The site on this Bacteroidota aldehyde dehydrogenase poses a mixed chemical problem. Aliphatic and aromatic side chains lie among acidic ones, across strands, helices and loops, and a binder has to cover the nonpolar surface while compensating any polar group that it cuts off from water. The binder here is a nanobody of 115 residues.

Target sequence: MSYDLVLWKRSSRTKTAMLKECFESIMEEKDHTAMEFFDEKTFFTDMETEFGTQQAQYFGEEIDNCPFLYETGKGDYGNWILFNLVWSDYQDTTSNIVAIAVKNGIMVYDPQRESVYGNRRPKKD

Starting nanobody: QLQLVESGGGLVQAGGSMRLSCAASRNIRRLLMGWHRQAPGKQRELVAKIYGNNIGYADSVKGRFTISRDNTKNTVYLQMNSLKVEDTAVYYCAARRNHEDPEYWGQGTQVTVSS

Predicted starting complex, target first:
């Protein structure tokens, strides 16, 4: 059993009702017009600083001790990251991922709780 | 209900290369896929794993083996380069939906590395 988090950058036109639609699209490996592209490299650099290099940290004797696994995807309108967290430690791992995502202007959707972190309308220039 | 079929094994000279394939009967998205091997008289050991963008290798194969996947073909690959006699084993493909579920196993493919 895993605890899932889905990360994407909301567009300025995103309405609250669209958040679940975006999540459902991502579960089908599709983006949504309410998404935007974001810089995955900076996000994963920050993740590496916090959690260390994933491949080196948990490979060998206990593959299931990794605090999270992830996959990324993209479409025509935006990209996304799906995290699968170890259930026993999900609260601490979620807090750290949320902090890093918010720092990078990335929204986090928690489908277990139907809750959202970092859902702020982008500032207009 | 998930079936895994390995292929690509055989006899190869030390220093050579070989590519193993593992065809799955269902979509492998969000499955933790792995290659294991078992040499005669030894315990089965993990060689490589892949889940999404997470990839890991046993120390004994790092730099020589590459795991990859093609979700459109429901297939996982193990590219084995610079093969050594100690790589001789039956190679098994394994899949798990999550770490609390039992693993599904293929029947294995023999890899024999001759000197």
């Amino acid at each position: 059993m895993s605890y899932d988090l889905v990360l994407w950058k909301r567009s300025s036109r995103t309405k609250t009702a669209m958040l679940k639609e975006c999540f459902e699209s991502i579960m089908e490996e599709k983006d949504h017009t309410a998404m935007e592209f974001f810089d995955e490299k900076t996000f994963f650099t920050d993740m590496e600083t916090e959690f260390g290099t994933q491949q080196a940290q948990y490979f060998g004797e206990e593959i299931d001790n990794c605090p999270f696994l992830y996959e990324t995807g993209k479409g025509d309108y935006g990209n996304w990251i799906l995290f699968n967290l170890v259930w026993s430690d999900y609260q601490d791992t979620t807090s750290n991922i949320v902090a890093i995502a918010v720092k990078n202007g990335i929204m986090v959707y928690d489908p277990q709780r139907e809750s959202v972190y970092g859902n702020r309308r982008p500032k207009k220039d | 209900q998930l079936q895994l079929v390995e292929s690509g094994g055989g006899l190869v000279q030390a220093g050579g290369s070989m590519r193993l394939s593992c065809a799955a009967s269902r979509n492998i998205r969000r499955l933790l896929m792995g290659w294991h091997r078992q040499a005669p008289g030894k315990q089965r050991e993990l060689v490589a794993k892949i889940y999404g963008n997470n990839i890991g290798y046993a120390d004994s194969v790092k730099g020589r083996f590459t795991i990859s996947r093609d979700n459109t073909k429901n297939t996982v690959y193990l590219q084995m380069n610079s093969l050594k006699v100690e790589d001789t084993a039956v190679y098994y493909c394994a899949a798990r939906r999550n770490h609390e579920d039992p693993e599904y196993w293929g029947q294995g493919t023999q890899v024999t590395v001759s000197s």

All structures and binding outcomes described here come from computation, and none has been measured. Residues are numbered sequentially along each chain, not by an antibody scheme.

## Mutant 1: Y51G

Binder Y51, in CDR2, lies against target L69, Y70 and N84 and hydrogen-bonds to N84. The Y51G variant is predicted to engage the target less strongly than the starting design does. It has no reliable bound structure, but glycine presumably leaves bare the strand surface that the ring covers.

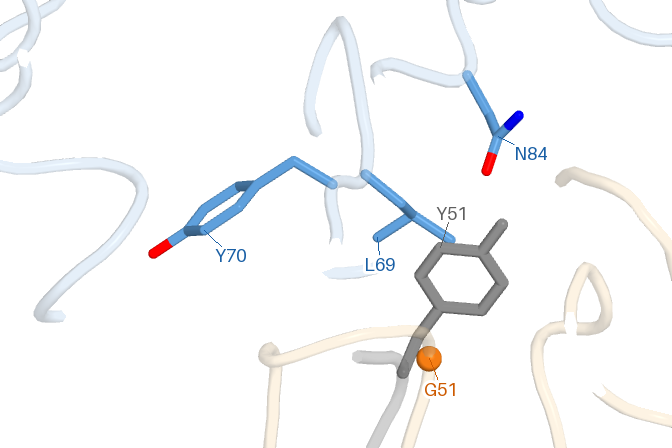
Y51G beside target L69, Y70 and N84, with the old side chain in gray, the new residue in orange and the target's residues in blue. These views use one predicted model apiece and draw its polar contacts as dashes; the text follows the consensus of the predictions, so the two can differ.

## Mutant 2: R30T

Binder R30, in CDR1, forms a salt bridge with target E71, rests on M27 and L82, and hydrogen-bonds to the M27 backbone. Under R30T, predicted binding is far worse. The mutant cannot be placed with confidence; a short, neutral threonine probably cannot replace arginine's reach and charge.

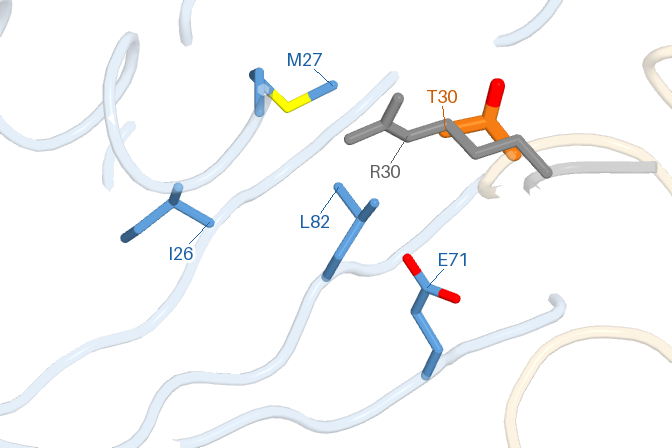
R30T near target I26, M27, E71 and L82.

## Mutant 3: L32S, A58M, E100Y

Binder A58 sits against target F59, while binder L32 and E100 only graze target I63 and M1, respectively. After L32S, A58M and E100Y, the binder is expected to bind much more loosely. No dependable complex emerges. Methionine may crowd F59, or serine may remove useful nonpolar bulk, but the changes cannot be separated.

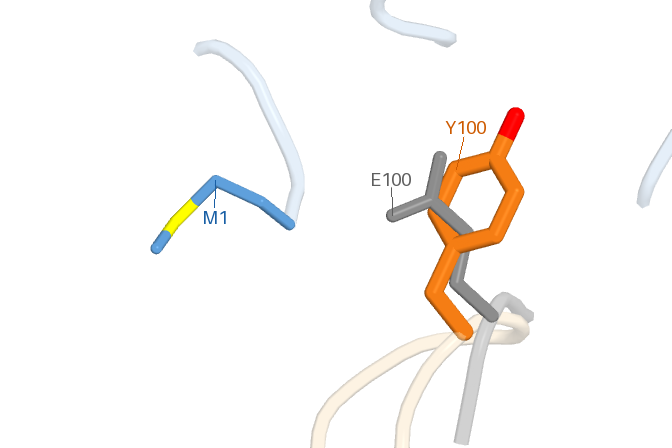
E100Y beside target M1.

## Mutant 4: N53D, N98G, E100N

Binder N53 lies along target Y70 and T72, pairing backbones with the former and hydrogen-bonding to the latter. In CDR3, N98 bonds to the backbone of target M1, which E100 brushes. If the binder takes on N53D, N98G and E100N, its engagement is predicted to be impaired. The bound geometry is uncertain, although an aspartate near target E71 could be repelled, and glycine could loosen CDR3.

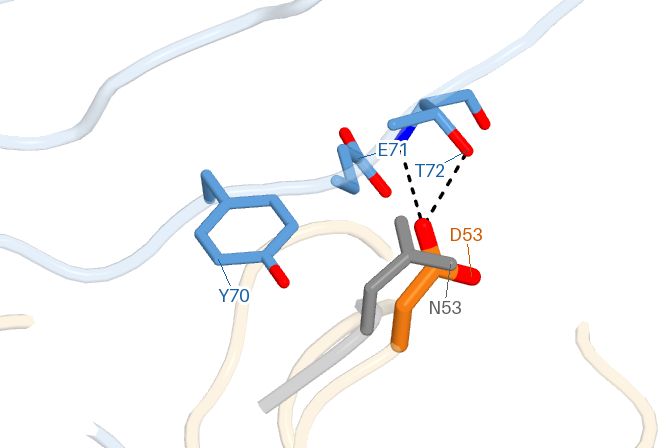
N53D near target Y70, E71 and T72.

## Mutant 5: R29H, G56E, H99A

Binder R29 forms a salt bridge with target E29, binder G56 skims target Q55 and F59, and binder H99 leans on target D64. Once R29H, G56E and H99A are in the sequence, computed affinity is much lower. There is no trustworthy structure, but losing a positive charge and adding a negative one plausibly suits this acidic site poorly.

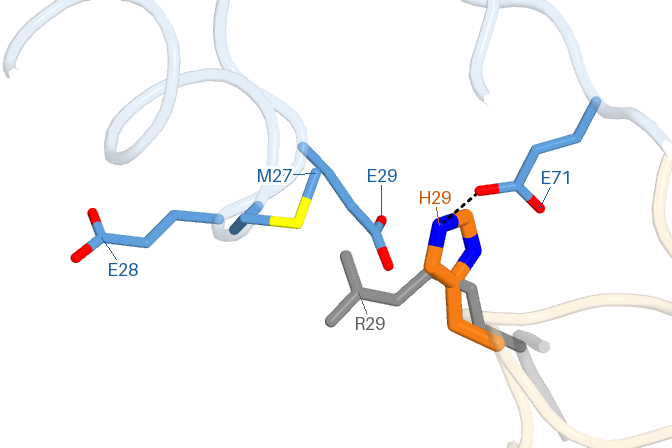
R29H near target M27, E28, E29 and E71.

## Mutant 6: Y51D, R96S

Binder Y51 covers target L69, Y70 and N84, and R96 in CDR3 pairs with target D64. What Y51D and R96S produce in the prediction is far weaker binding. The mutant finds no convincing placement. As with Y51G, loss of the ring may matter, here compounded by an added carboxylate and the removal of D64's partner.

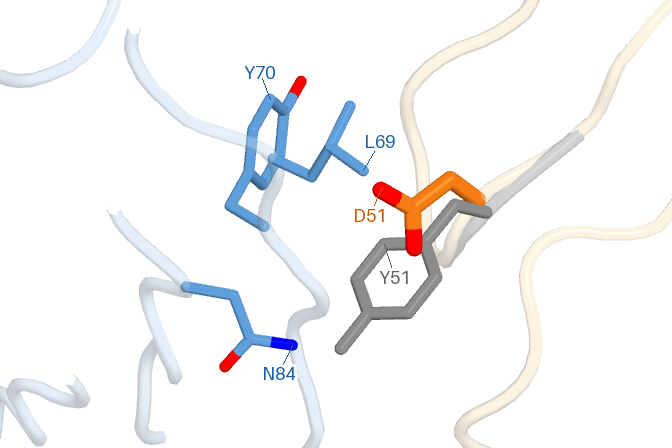
Y51D, laid onto the earlier design's pose, beside target L69, Y70 and N84.

## Mutant 7: R30Y

This change again replaces the binder arginine that meets target M27, E71 and L82. The R30Y variant is predicted to engage the target far less strongly than the starting design, still the best design so far. Its contacts cannot be assigned reliably. Since small and large neutral residues both fare badly, arginine's charge or flexible reach probably matters more than bulk.

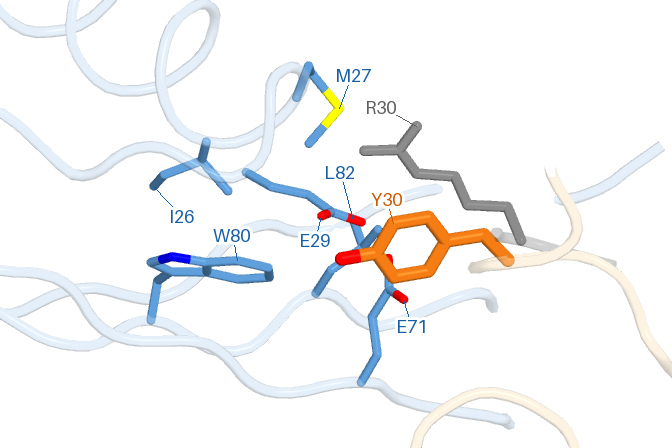
R30Y, laid onto the earlier design's pose, near target M27, E71, W80 and L82.

## Mutant 8: N54Q, E100D

Binder N54 contacts target L69 and Y70 and hydrogen-bonds to the Y70 backbone, whereas binder E100 hardly reaches target M1. Under N54Q and E100D, modelled binding is better, and both changes are carried forward.

Binder Q54 rests on and hydrogen-bonds to target Y70, and D100 lightly meets target V86, W87 and S88. Elsewhere, binder R29 gains a salt bridge to target E28, while binder N98 and H99 gain hydrogen bonds to target N84 and the I63 backbone, respectively. The benefit may come from glutamine's longer reach, a resettled CDR3, or both.

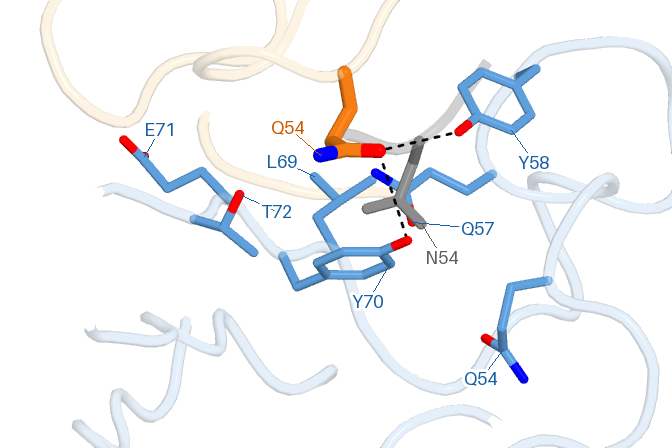
N54Q near target Y58, L69, Y70, E71 and T72.

## Mutant 9: G52R

Binder G52 makes only glancing contact with target E71. After G52R, the binder is expected to bind much more loosely than the best design so far. No clear binding mode is found. Although a carboxylate is nearby, there may be no room for arginine, or the CDR2 turn may need glycine's backbone freedom.

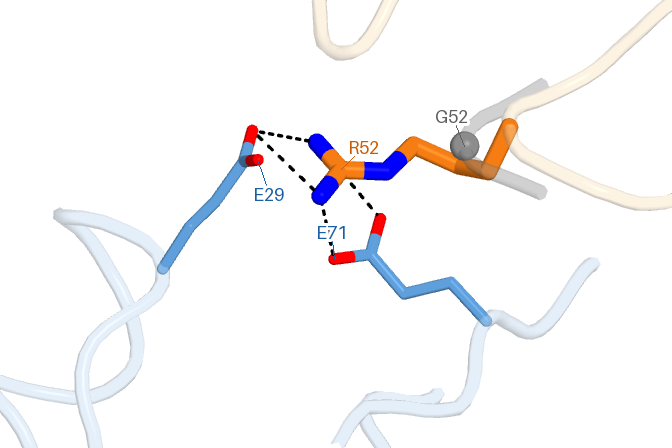
G52R near target E29 and E71.

## Mutant 10: G52A, I55T, Y57F

Binder G52 and Y57 just reach target E71 and F59, respectively, and binder I55 has no persistent partner. If the binder takes on G52A, I55T and Y57F, its engagement is predicted to suffer.

A52 now presses on target E71, while T55 and F57 add no contact. Binder R29 trades target E28 for E71, and binder Q54 gains a bond to the target Y70 backbone. However, binder Y51 no longer lies against target N84, and binder N71 loses a hydrogen bond to target E29. Even a methyl at position 52 may shift the loop, consistent with G52R, though the other changes could contribute.

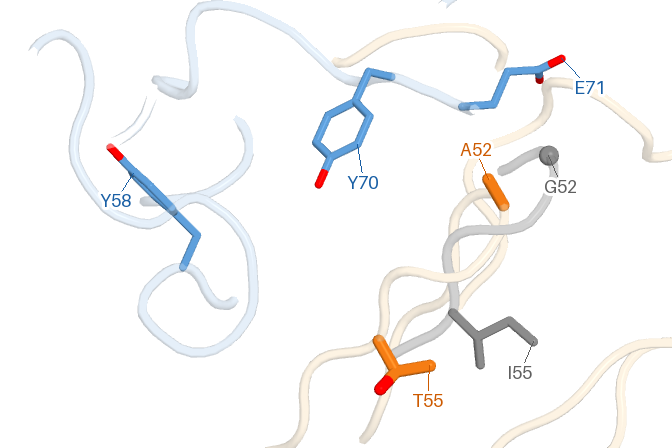
G52A and I55T near target Y58, Y70 and E71.

## Mutant 11: R97T

Binder R97 hydrogen-bonds through its backbone to target N84. Once R97T is in the sequence, predicted affinity is lower. T97 makes no lasting contact, binder H99 loses its hold on target I63, and binder R29 loses target E28. Because the original bond uses the main chain, the effect is probably indirect, with the β-branched threonine altering the shape of CDR3.

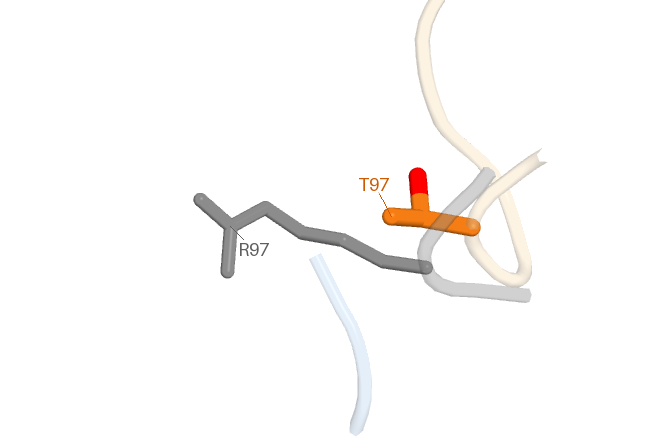
R97T, with no target residue close enough to be drawn.

## Mutant 12: R29G, N98Q, D100E

Binder R29 pairs with target E28 and E29, binder N98 bonds to target N84, and binder D100 skirts target V86 to S88. What R29G, N98Q and D100E produce is much weaker computed binding. The complex is too uncertain to inspect. Removing the salt bridges is a plausible cause, but the longer side chains in CDR3 may also fit poorly.

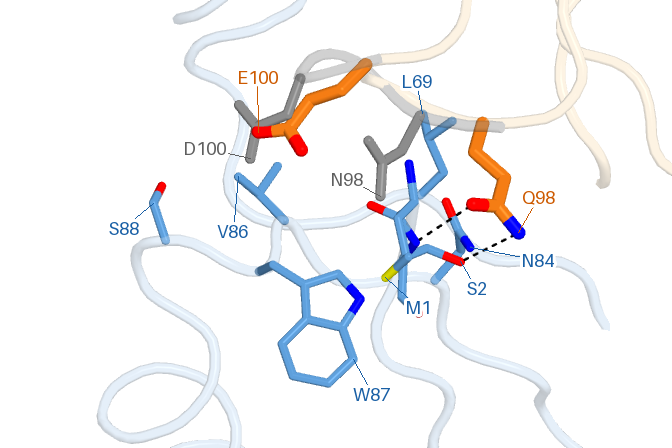
N98Q and D100E near target M1, L69, N84, V86 and S88.

## Mutant 13: Y57L, H99L, D100R

Binder H99 nestles among target I63, D64, C66, L69 and V86, bonding to the backbones of I63 and C66. Binder Y57 grazes target F59, and D100 grazes target V86 to S88. The variant with Y57L, H99L and D100R is predicted to engage the target more strongly than the best design so far, and takes its place.

L99 contacts target C66, F68, L69 and V86, R100 lies on V86 and bonds to S88, and L57 remains marginal. Binder K49 gains a bond to the target Y58 backbone, while binder R29 and N71 lose their links to target E28 and E29, respectively. Arginine's reach and charge may help, but no single change can be credited.

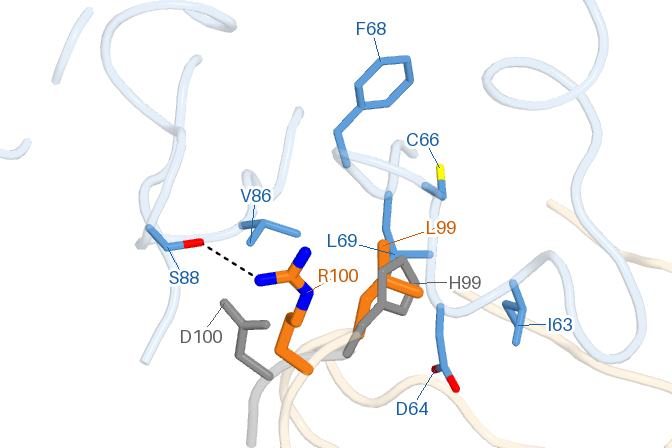
H99L and D100R near target D64, C66, F68, L69, V86 and S88.

## Mutant 14: L99H

This change restores histidine where binder L99 touches target C66, F68, L69 and V86. Under L99H, predicted binding is better, and this becomes the best design so far.

H99 fits against target I63, C66 and L69 and hydrogen-bonds to the backbones of C66 and F68. Binder N98 also gains contact with target L69 and V86 and a bond to the N84 backbone. Imidazole probably suits this recess because it both fills space and satisfies main-chain polar groups. The previous gain therefore seems to come from Y57L, D100R or both, despite H99L.

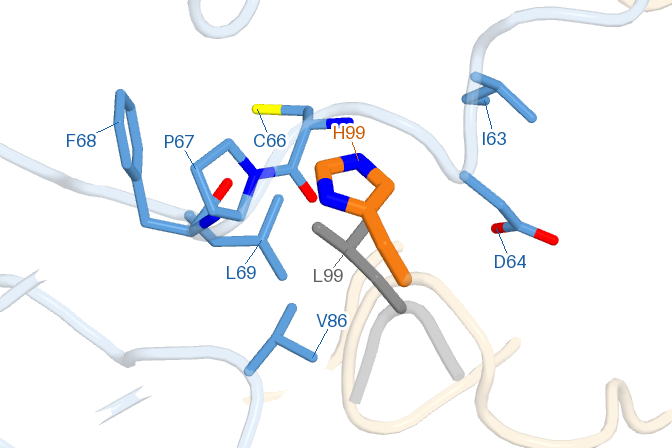
L99H among target I63, C66, F68, L69 and V86.

## Mutant 15: Y51F, G56A, H99I

Binder Y51 now covers target L69, Y70 and E71, binder G56 brushes target F59, and binder H99 bonds to the target backbone at C66 and F68. After Y51F, G56A and H99I, the binder is expected to bind far more loosely.

Nonpolar contact nevertheless spreads: F51 adds target F59 and N84, A56 meets F59, and I99 fills the recess. Binder R30 also regains target L82 and its bond to M27. Yet histidine's hydrogen bonds vanish, as do those from the binder R97 backbone to target N84 and from binder N98 to the N84 backbone. Extra packing apparently cannot repay these losses, though each change's share is unknown.

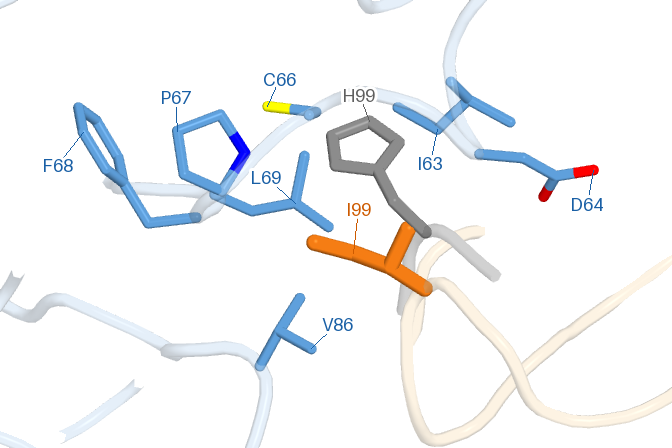
H99I among target I63, C66, F68, L69 and V86.

## Mutant 16: L32Y, N98H

Binder L32 and N98 both rest on target L69, and N98 also touches target V86 and bonds to the side chain and backbone of N84. If the binder takes on L32Y and N98H, its modelled engagement is severely impaired. No credible complex results; two larger rings may overcrowd L69 and disrupt the bonds to N84.

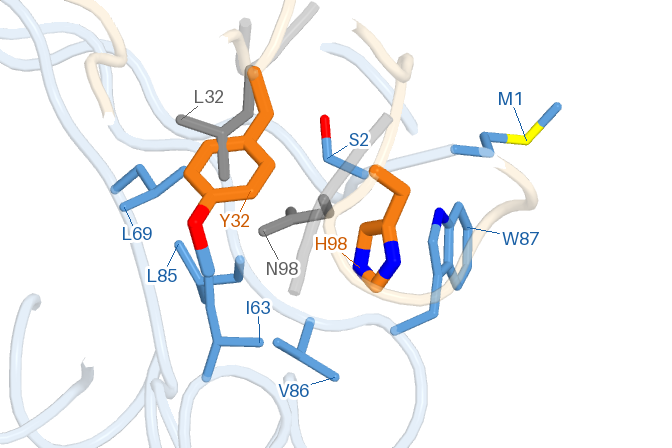
N98H and L32Y near target I63, L69, L85 and V86.

## Mutant 17: R29L, G56A

Binder R29 forms salt bridges with target E29 and E71, and binder G56 lies at the edge of target F59. Once R29L and G56A are in the sequence, predicted affinity is much lower.

L29 only skims target M27 and E29, while A56 sits against F59. Binder R30 again recovers target L82 and its bond to M27, but binder N98 loses target L69, V86 and the N84 backbone. The missing salt bridges are a likely cause, although G56A, shared with mutant 15, may itself be harmful.

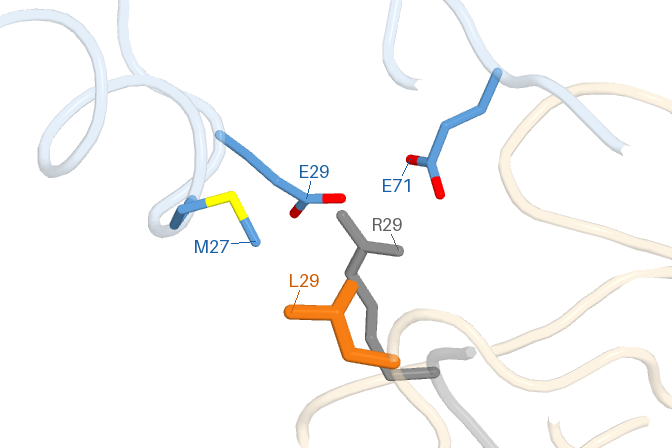
R29L near target M27, E29 and E71.

## The resulting design

The best design overall is mutant 14, which differs from the start by N54Q, Y57L and E100R. It is predicted to bind far better than the starting design, with a confidently modelled interface.

Its sequence: QLQLVESGGGLVQAGGSMRLSCAASRNIRRLLMGWHRQAPGKQRELVAKIYGNQIGLADSVKGRFTISRDNTKNTVYLQMNSLKVEDTAVYYCAARRNHRDPEYWGQGTQVTVSS

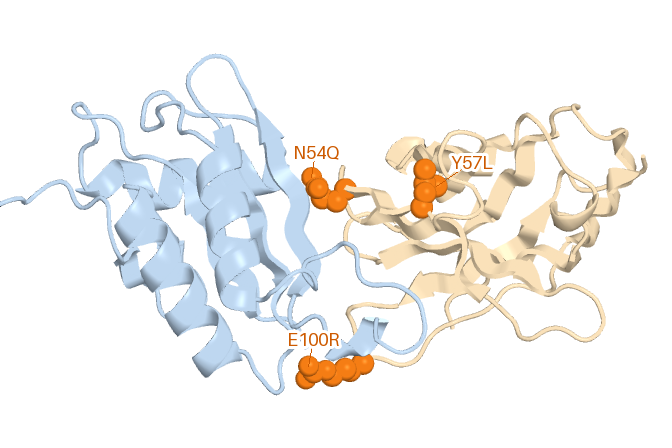
The whole final complex, with the target in pale blue, the binder in pale orange and the side chains that differ from the start as orange spheres.

The predictions favor long, positive side chains facing the target's carboxylates. Binder R29 pairs with target E29 and E71, R96 with target D64, and R100 with target D89, while also bonding to D64 and S88. Arginine is preferred to the tested alternatives at binder positions 30 and 97 too, although their final contacts do not fully explain why.

Over the target's strands, the predictions favor a ring at binder position 51, covering target L69 to E71, and neutral amides at 53, 54 and 98, bonding to target T72, Y70 and N84, respectively. Histidine at 99 combines packing with bonds to the target backbone. Binder L32 covers target L69, while binder L46, K49 and A58 surround target F59.

The predictions disfavor removing the CDR1 arginines or the ring at 51, enlarging G52, and exchanging the hydrogen bonds of H99 for nonpolar bulk. The preferences at binder positions 30, 51, 52, 97 and 99 have support from single changes; the others rest on combined changes or modelled contacts and are less certain.